An antibody Fv against a zinc-binding PAAR domain

The surface covered by this antibody is a patch of short strands and loops, rich in histidines and aliphatic side chains. It belongs to a zinc-binding Pro-Ala-Ala-Arg (PAAR) domain protein from Pseudomonadota, a component of type VI secretion.

Target sequence: MSKPLIIVGDSHSHGGNVLNSSADMDIGGKLVACEGDEALCHVHGLTKIGAATSNITCGGRRVACDGDRLACGAVLKASQDAVDCF

Starting antibody: VH: EVQLVQSGAEVKKPGASVKVSCKASGYTFTYRAIHWVRQAPGQGLEWIGGILALGDVAKYRQKFQGRVTMTADTSTSTVYMELSSLRSEDTAVYYCARLRMRPPYGYSGENEEVWGQGTLVTVSS VL: DVQVTQSPSSLSASVGDRVTITCRSSQSLEYGDYGEGLSWYLHKPGKAPQLLIYEGSNRASGVPDRFSGSGSGTDFTLTISSLQPEDFATYYCMQDYELPLTFGQGTKVEIK

Backbone model:
């Protein structure tokens, strides 16, 4: 089952959001988020997207999908449903 | 070595305010959230709120909203918790804590959970 | 908000006994392969709370093997396999699945 891609600004279960990405691909003016990209966690602090589960890469790093995790354990939540991981 | 050192005990009258400090050392202060937890006599542990200097984020438990303010001073690596309109029920030991996190930036030992020593706040007439 | 409820509220036991404390959450705390958003703490008067178990079942550094955590979803258990004199304390579960962070009401373990 495919899942939506994560973009900069998307939230997660601990509160906070993906901060930035070095990817050069965007959806609606927001950069696609990949493993290793920084995120803010209101419970823990500055963290990163952990191992992503998609088969898509951008700039050599896997693209994150809805349900992928931050290093702190939080579950990412996609805000868009137009583009999916597969 | 990571440490959280809190200010000393306080005695206050009902209606006053108290401001407890928590000085952090041994890690990058702005990158980690600090939480405040209290225990009143005969009661359990209660989360009050948390603050993250990065992004100027403070979150409070609803019952304290409007009475609690958390601030951070990055030049001294210190967080403050101020509780206003004190009542006798606010008598408690107040703790600051940095919760355990999986290490995105280093060795796992750097991300261990750390608690301050506690600050007794007594509210009495 | 996520609520967690402990049972029992207190118990008495002898040194060497096996002690079991349960914690029930108002919603699932499951993180898939990442474990559970549930921790266990030991708290003694005059001391800061001490983390015993994180992510449902992982022992924190320096915590003796006699402490173990188990369970998933909404039901969690802390087990002390052989109670020692230093284990009399109040034990708390806490969920960190989402804000606000919430603690169970505590379980006071008294040694006979």
């Amino acid at each position: 089952m495919s899942k939506p891609l994560i973009i900069v600004g998307d939230s997660h279960s601990h509160g906070g959001n993906v901060l930035n990405s070095s990817a050069d691909m965007d959806i609606g003016g927001k950069l696609v988020a990949c493993e290793g990209d920084e995120a803010l966690c209101h419970v823990h602090g500055l963290t990163k997207i952990g191992a992503a589960t998609s088969n898509i890469t951008c700039g050599g790093r896997r693209v994150a999908c809805d349900g992928d995790r931050l290093a702190c354990g939080a579950v990412l939540k996609a805000s868009q449903d137009a583009v999916d991981c597969f | 070595e990571v440490q959280l050192v809190q200010s000393g005990a306080e005695v206050k009258k009902p209606g006053a305010s108290v401001k407890v400090s928590c000085k952090a050392s041994g890690y990058t202060f702005t990158y980690r959230a600090i939480h405040w937890v209290r225990q009143a006599p005969g009661q359990g542990l209660e989360w009050i709120g948390g603050i993250l200097a990065l992004g100027d984020v403070a979150k409070y438990r609803q019952k304290f909203q409007g009475r609690v303010t958390m601030t951070a001073d990055t030049s001294t690596s210190t967080v403050y918790m101020e509780l206003s309109s004190l009542r006798s029920e606010d008598t408690a030991v107040y703790y600051c804590a940095r919760l355990r996190m999986r290490p995105p930036y280093g060795y796992s030992g750097e991300n261990e959970e750390v608690w301050g020593q506690g600050t007794l706040v007594t509210v009495s007439s | 908000d996520v609520q967690v409820t402990q049972s029992p509220s207190s118990l008495s036991a002898s040194v060497g006994d096996r002690v079991t404390i349960t914690c029930r959450s108002s919603q699932s705390l499951e993180y898939g392969d990442y474990g559970e958003g549930l921790s266990w703490y030991l708290h003694k008067p005059g001391k800061a709370p001490q983390l015993l178990i994180y992510e449902g079942s992982n022992r924190a550094s320096g915590v003796p093997d006699r402490f173990s955590g188990s369970g998933s979803g909404t039901d969690f258990t802390l087990t002390i396999s052989s109670l020692q004199p230093e284990d009399f304390a109040t034990y708390y579960c806490m969920q960190d699945y989402e804000l606000p962070l919430t603690f169970g009401q505590g379980t006071k373990v008294e040694i006979k």

All structures and binding effects described here are predicted by a model, and none is an experimental result. Antibody residues carry the prefix H: or L: for the heavy or light chain, target residues carry none, and numbering is sequential along each chain.

At the start, the heavy chain lies over the segment from Leu40 to Lys48, while the light chain reaches His14, Val43 and the stretch from Arg69 to Val75. Each variant is made from the best design so far, the incumbent, and compared with it.

The first variant is H:Leu52Phe + H:Arg102Tyr. The leucine, in CDR-H2, rests against Leu40 and Gly45, and the arginine, in CDR-H3, against Ala71. The variant is predicted to bind worse. The model cannot place it on the target with confidence, so there are no contacts to explain the loss, although crowding by either new ring is possible.

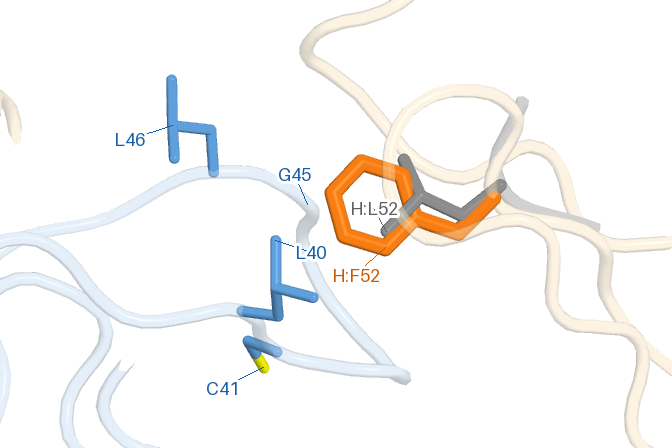
H:Leu52Phe near Leu40 and Gly45, with the old side chain in gray, the new one in orange and target residues in blue. The close-ups each come from a single predicted structure, whose polar contacts are dashed; some don't hold up in repeat predictions, and the text doesn't count them.

L:Glu30Asp + L:Tyr31Glu alters two neighbors in CDR-L1. The original glutamate has no lasting contact, whereas the tyrosine hydrogen-bonds to His14, makes a backbone hydrogen bond with Arg69 and lies against Arg69 and Val75. The pair is predicted to boost binding and is carried forward. L:Glu31 keeps a bond to His14 and sits against Gly73, while L:Asp30 grazes Arg69. A carboxylate may suit this histidine and arginine neighborhood better than a phenol, though the two mutations are not separated here.

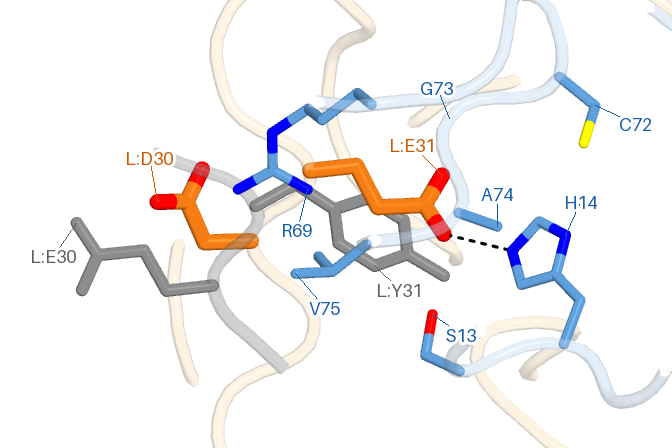
L:Glu30Asp + L:Tyr31Glu with His14, Arg69, Gly73 and Val75.

L:Glu31His replaces the newly installed glutamate that meets His14 and Gly73. This variant is predicted to bind more weakly. The histidine keeps the Gly73 contact and forms a backbone hydrogen bond with Arg69, and H:Met101 gains contact with Cys72, but the bond to His14 disappears. Losing that bond, the negative charge or both probably outweighs the gains.

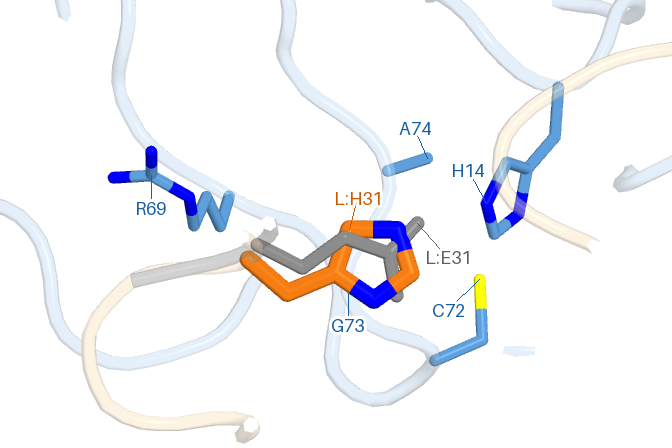
L:Glu31His beside His14, Arg69 and Gly73.

In H:Pro104Glu + L:Glu31Tyr, the same glutamate reverts to tyrosine, and CDR-H3 gives up a proline that lies across Thr47, Lys48 and Ala71. By the model, the result is less likely to bind. H:Glu104 retains only Lys48, while the tyrosine bonds to both His14 and Arg69 and touches Gly73. Lost proline packing and lost charge at L:31 are both plausible causes. Evidently a bond to His14 is not enough to preserve the incumbent's advantage.

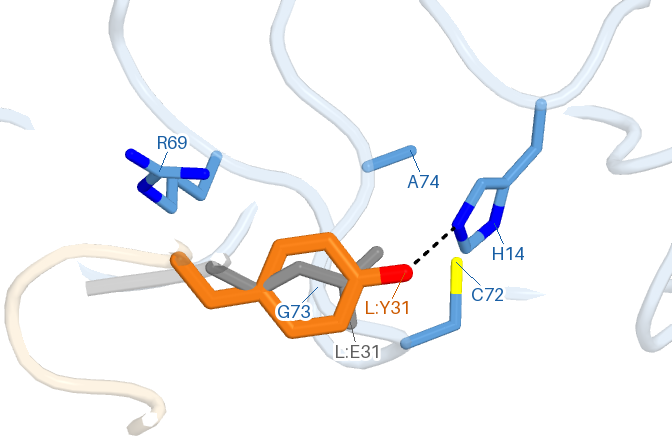
L:Glu31Tyr beside His14, Arg69 and Gly73.

H:Lys59Gln + L:Leu101Ile changes a CDR-H2 lysine that leans on His42 and a CDR-L3 leucine that leans on Val43. Predicted binding is about the same, and the incumbent stays. Glutamine still lies against His42, and isoleucine only brushes Val43. The His42 contact therefore seems not to require a positive charge.

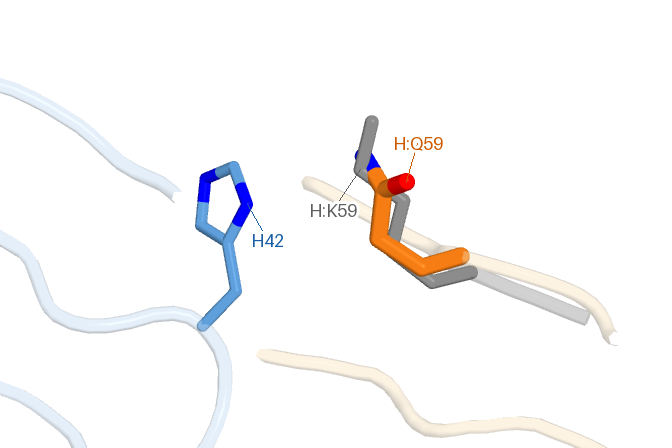
H:Lys59Gln next to His42.

H:Leu52Tyr + L:Tyr97Leu exchanges the leucine over Leu40 and Gly45, along with a CDR-L3 tyrosine in faint contact with Ser13, His14 and Val75. The variant is predicted to bind far worse, and no reliable arrangement of the complex emerges. Both aromatic replacements at H:52 share this behavior, which suggests that there is little room for a ring, although each comes with a second mutation.

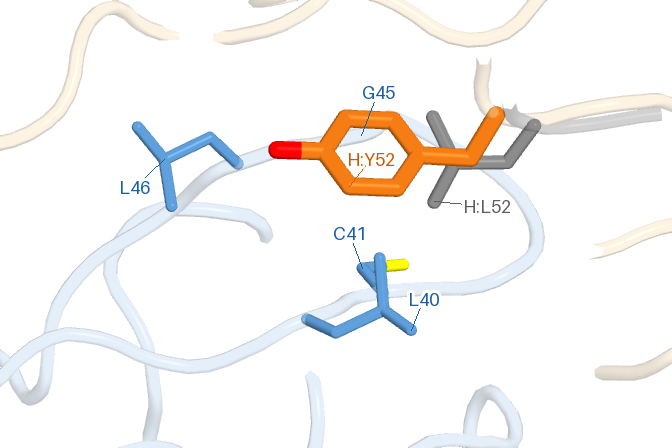
H:Leu52Tyr near Leu40, Gly45 and Leu46.

H:Leu54Phe enlarges another CDR-H2 leucine, which nestles against Leu40 and Leu46. The mutation is predicted to diminish binding. Phenylalanine touches the same two leucines, and L:Tyr97 gains contact with Ser13, but H:Ala33 no longer packs against His44. The bulkier ring may shift the way the heavy chain is seated, even though its hydrophobic character suits the site.

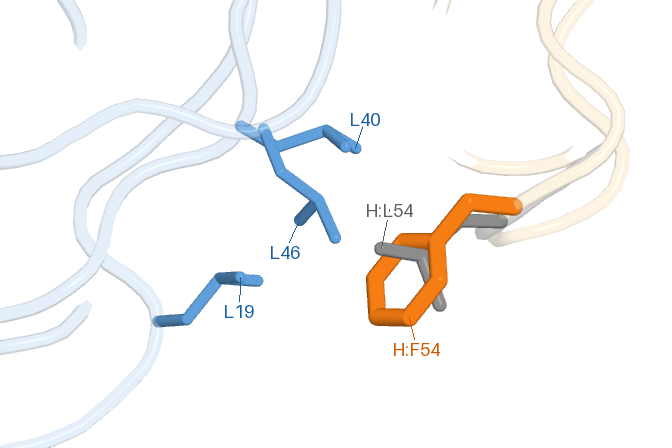
H:Leu54Phe with Leu19, Leu40 and Leu46.

H:Arg102Met + L:Tyr34Glu removes an arginine that only skims Ala71 in the incumbent and a CDR-L1 tyrosine that covers Arg69, Ala71 and Gly73. The model predicts essentially unchanged binding, and neither mutation is kept. Methionine skims Ala71 in turn, and glutamate touches only Gly73. Either the tyrosine's broad contact contributes little, or the more negative charge compensates for its loss.

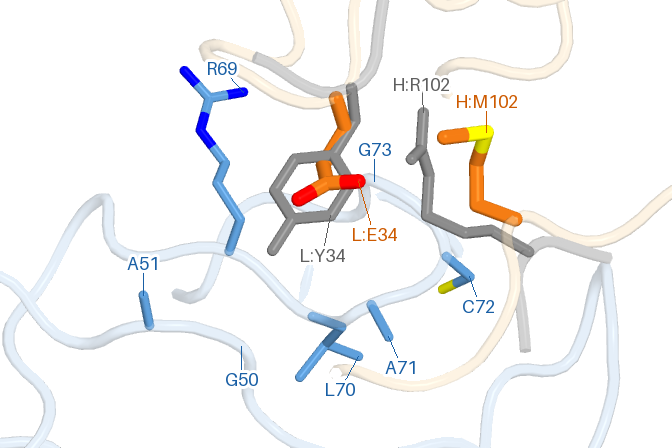
H:Arg102Met + L:Tyr34Glu around Arg69, Ala71 and Gly73.

H:Pro104Ser + L:Tyr97Leu replaces the proline on Thr47, Lys48 and Ala71 and the tyrosine at the fringe of Ser13, His14 and Val75. Binding is predicted to be weaker. Serine scarcely reaches Ala71, and leucine makes only glancing contact with Ser13 and His14. H:Tyr107 now lies against Leu46 and Thr47 and bonds to the Thr47 backbone, apparently without making up the difference. The proline's compact, rigid ring again looks useful, though its effect is not isolated.

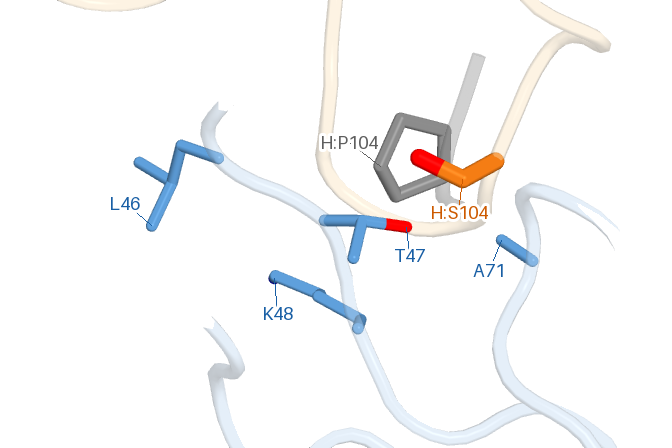
H:Pro104Ser near Thr47, Lys48 and Ala71.

H:Gly55Tyr + L:Gly32Glu gives side chains to two glycines, one in CDR-H2 with no stable contact and one in CDR-L1 just within reach of Arg69. This variant is predicted to bind worse. The antibody adopts a different pose, with the tyrosine against Leu5, Met25 and Ile56 and the glutamate in a salt bridge with Arg69. These attractive contacts belong to a rearranged complex, which may mean that the original fit cannot accommodate one of the new side chains.

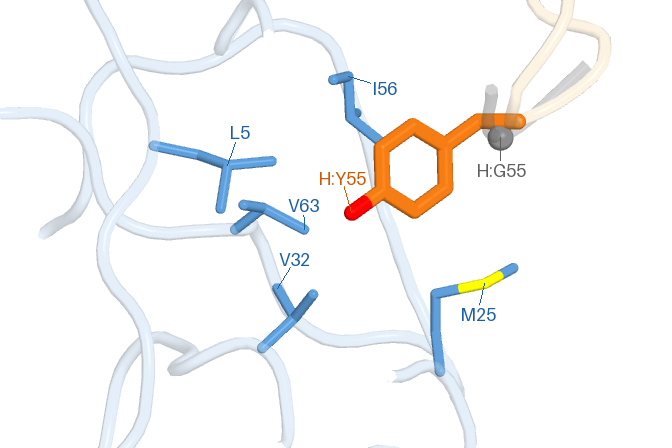
H:Gly55Tyr with Leu5, Met25 and Ile56, the previous antibody being superimposed on the variant's pose.

H:Tyr31Asp + H:Ala33Val changes two CDR-H1 residues that pair backbone to backbone with the target, the tyrosine with Leu46 and the alanine with His44. Each also packs against its partner. The variant is predicted to bind more tightly and becomes the incumbent. Both backbone bonds survive, aspartate still touches Leu46, and valine spreads over His42, Val43 and His44. Its two extra methyl groups plausibly fill space that alanine leaves empty, but the aspartate may share the credit.

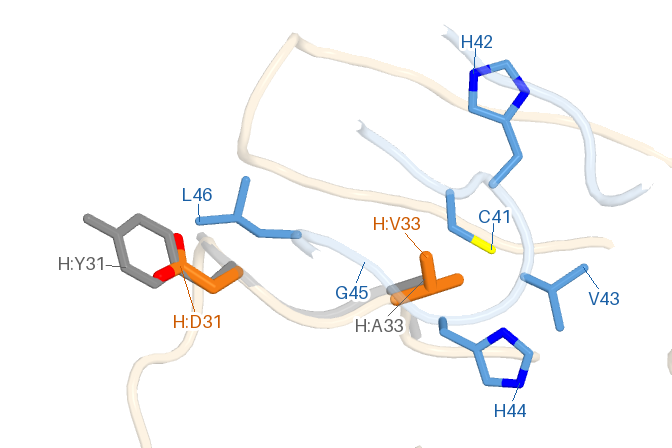
H:Tyr31Asp + H:Ala33Val along His42, Val43, His44 and Leu46.

H:Arg32Thr + L:Asp96Val replaces the intervening CDR-H1 arginine, which hydrogen-bonds to the His44 backbone, and a CDR-L3 aspartate now in marginal contact with His14, Val43 and His44. By the model, this variant is far less likely to bind. L:Val96 keeps the same marginal contacts, but threonine merely grazes His44 and Gly45. H:Val33 also loses its backbone bond and packing with His44, and H:Leu54 parts from Leu46. The arginine may hold this whole stretch in register, although a cost from L:Asp96Val cannot be excluded.

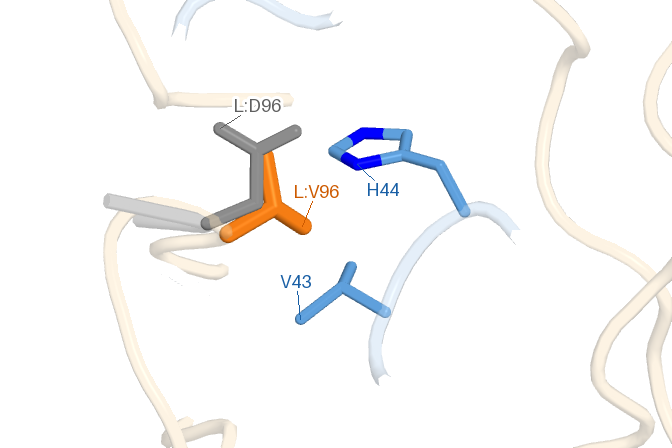
L:Asp96Val near Val43 and His44.

H:Gly55Asp places a short acidic side chain at the CDR-H2 glycine, which has no persistent partner. The variant is predicted to bind better and takes over as the incumbent. Aspartate rests on Leu40 and hydrogen-bonds to His42, and H:Leu52 gains contact with His42 too. Compared with the tyrosine tried here earlier, it seems small enough to add a polar interaction within the existing fit.

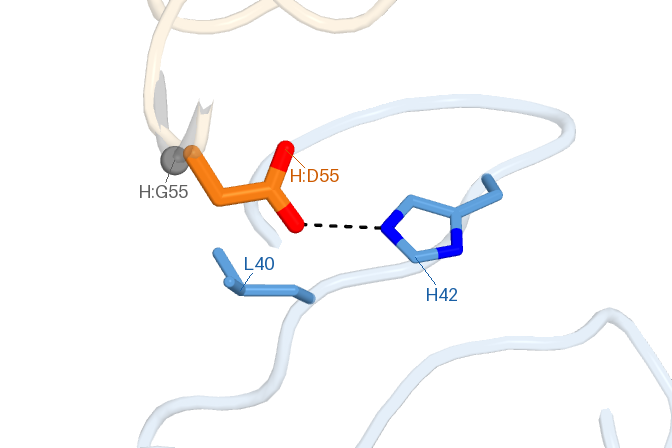
H:Gly55Asp beside Leu40 and His42.

H:Arg32Gln + H:Val57His changes the arginine bonded to the His44 backbone and a CDR-H2 valine that touches His42. Together they are predicted to diminish binding. Glutamine only brushes His44 and Gly45, H:Val33 again loses its bond and packing with His44, and H:Lys59 leaves His42. The new histidine touches and bonds to His42, and H:Arg102 gains bonds to His44 and the Cys72 backbone. The repeated disruption at H:Val33 supports an anchoring role for H:Arg32 that these extra bonds appear unable to replace.

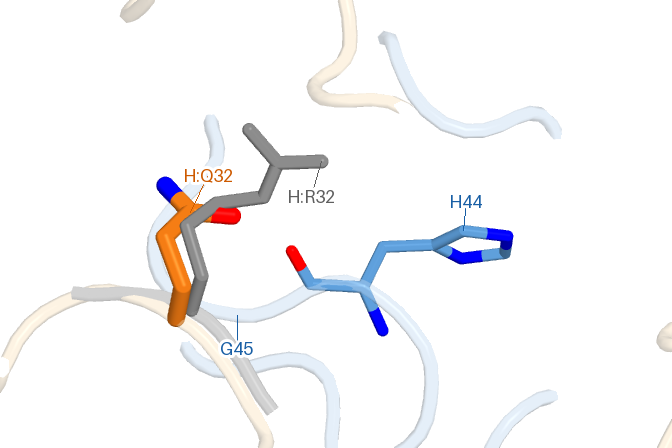
H:Arg32Gln next to His44 and Gly45.

H:His35Phe + H:Arg100Tyr alters a CDR-H1 histidine that lies against Val43 and bonds to its backbone, together with a CDR-H3 arginine that hardly reaches His44. The prediction is for weaker binding. Phenylalanine finds no lasting contact, tyrosine remains as peripheral as the arginine, and H:Pro104 loses Thr47. A likely contributor is that a phenyl ring cannot supply the histidine's hydrogen bond.

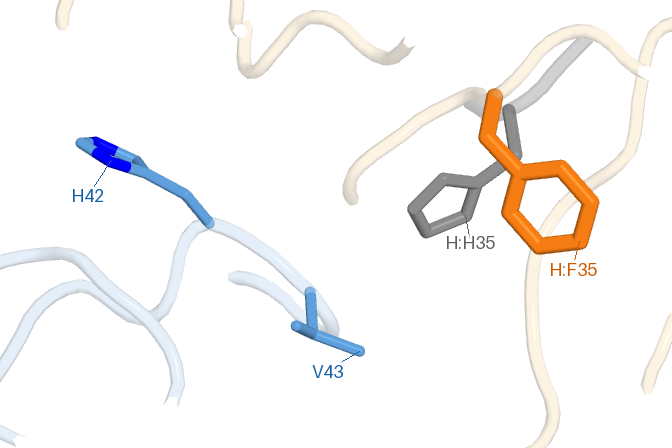
H:His35Phe near His42 and Val43.

H:Leu54Thr + H:Tyr105Asn shortens the leucine on Leu40 and Leu46 and a CDR-H3 tyrosine at the edge of Lys48. This variant is predicted to bind worse. Threonine reaches only Leu40, and asparagine has no regular partner. H:Arg32 also loses its bond to His44, and H:Pro104 its contact with Ala71. Taken with the phenylalanine variant, this suggests that leucine's size suits H:54, though the second mutation may contribute.

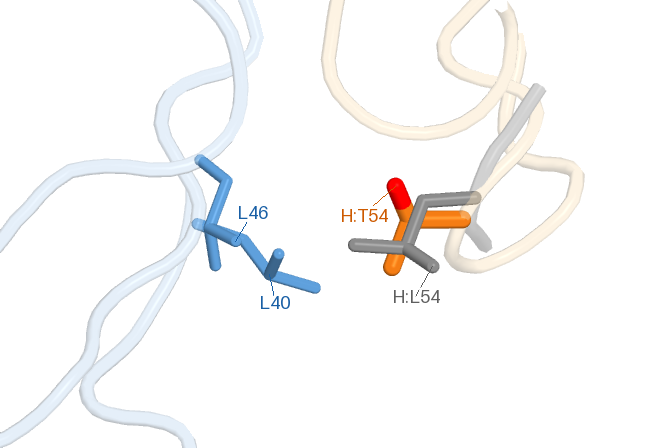
H:Leu54Thr with Leu40 and Leu46.

The best design overall is H:Tyr31Asp + H:Ala33Val + H:Gly55Asp + L:Glu30Asp + L:Tyr31Glu. It is predicted to bind far better than the starting antibody, and its interface is modelled with confidence.

Final antibody: VH: EVQLVQSGAEVKKPGASVKVSCKASGYTFTDRVIHWVRQAPGQGLEWIGGILALDDVAKYRQKFQGRVTMTADTSTSTVYMELSSLRSEDTAVYYCARLRMRPPYGYSGENEEVWGQGTLVTVSS VL: DVQVTQSPSSLSASVGDRVTITCRSSQSLDEGDYGEGLSWYLHKPGKAPQLLIYEGSNRASGVPDRFSGSGSGTDFTLTISSLQPEDFATYYCMQDYELPLTFGQGTKVEIK

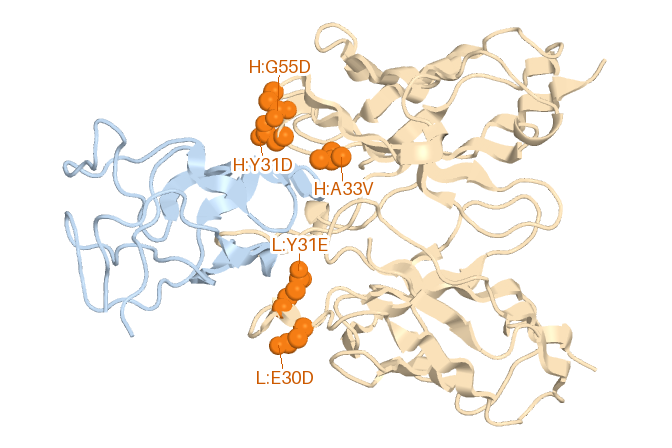
The final complex, with the target in pale blue, the antibody in pale orange and the side chains that differ from the start as orange spheres.

The predictions favor a binder that holds the backbone from Val43 to Leu46 through CDR-H1. H:31 and H:33 pair through their main chains, with aspartate and valine favored together, while H:Arg32 and H:His35 supply side-chain hydrogen bonds. Around these, the model prefers moderately sized nonpolar residues: leucines at H:52 and H:54 over Leu40, and proline at H:104 against Thr47, Lys48 and Ala71. Acidic side chains are favored where they can bond to a target histidine, as H:Asp55 does with His42 and L:Glu31 with His14.

H:59, H:102, L:34 and L:101 appear to tolerate some change. The predictions argue against aromatic rings at H:52, H:54 and H:55, against shortening H:Leu54 or replacing H:Pro104, and against giving up the CDR-H1 bonds to the target backbone, even for new contacts elsewhere.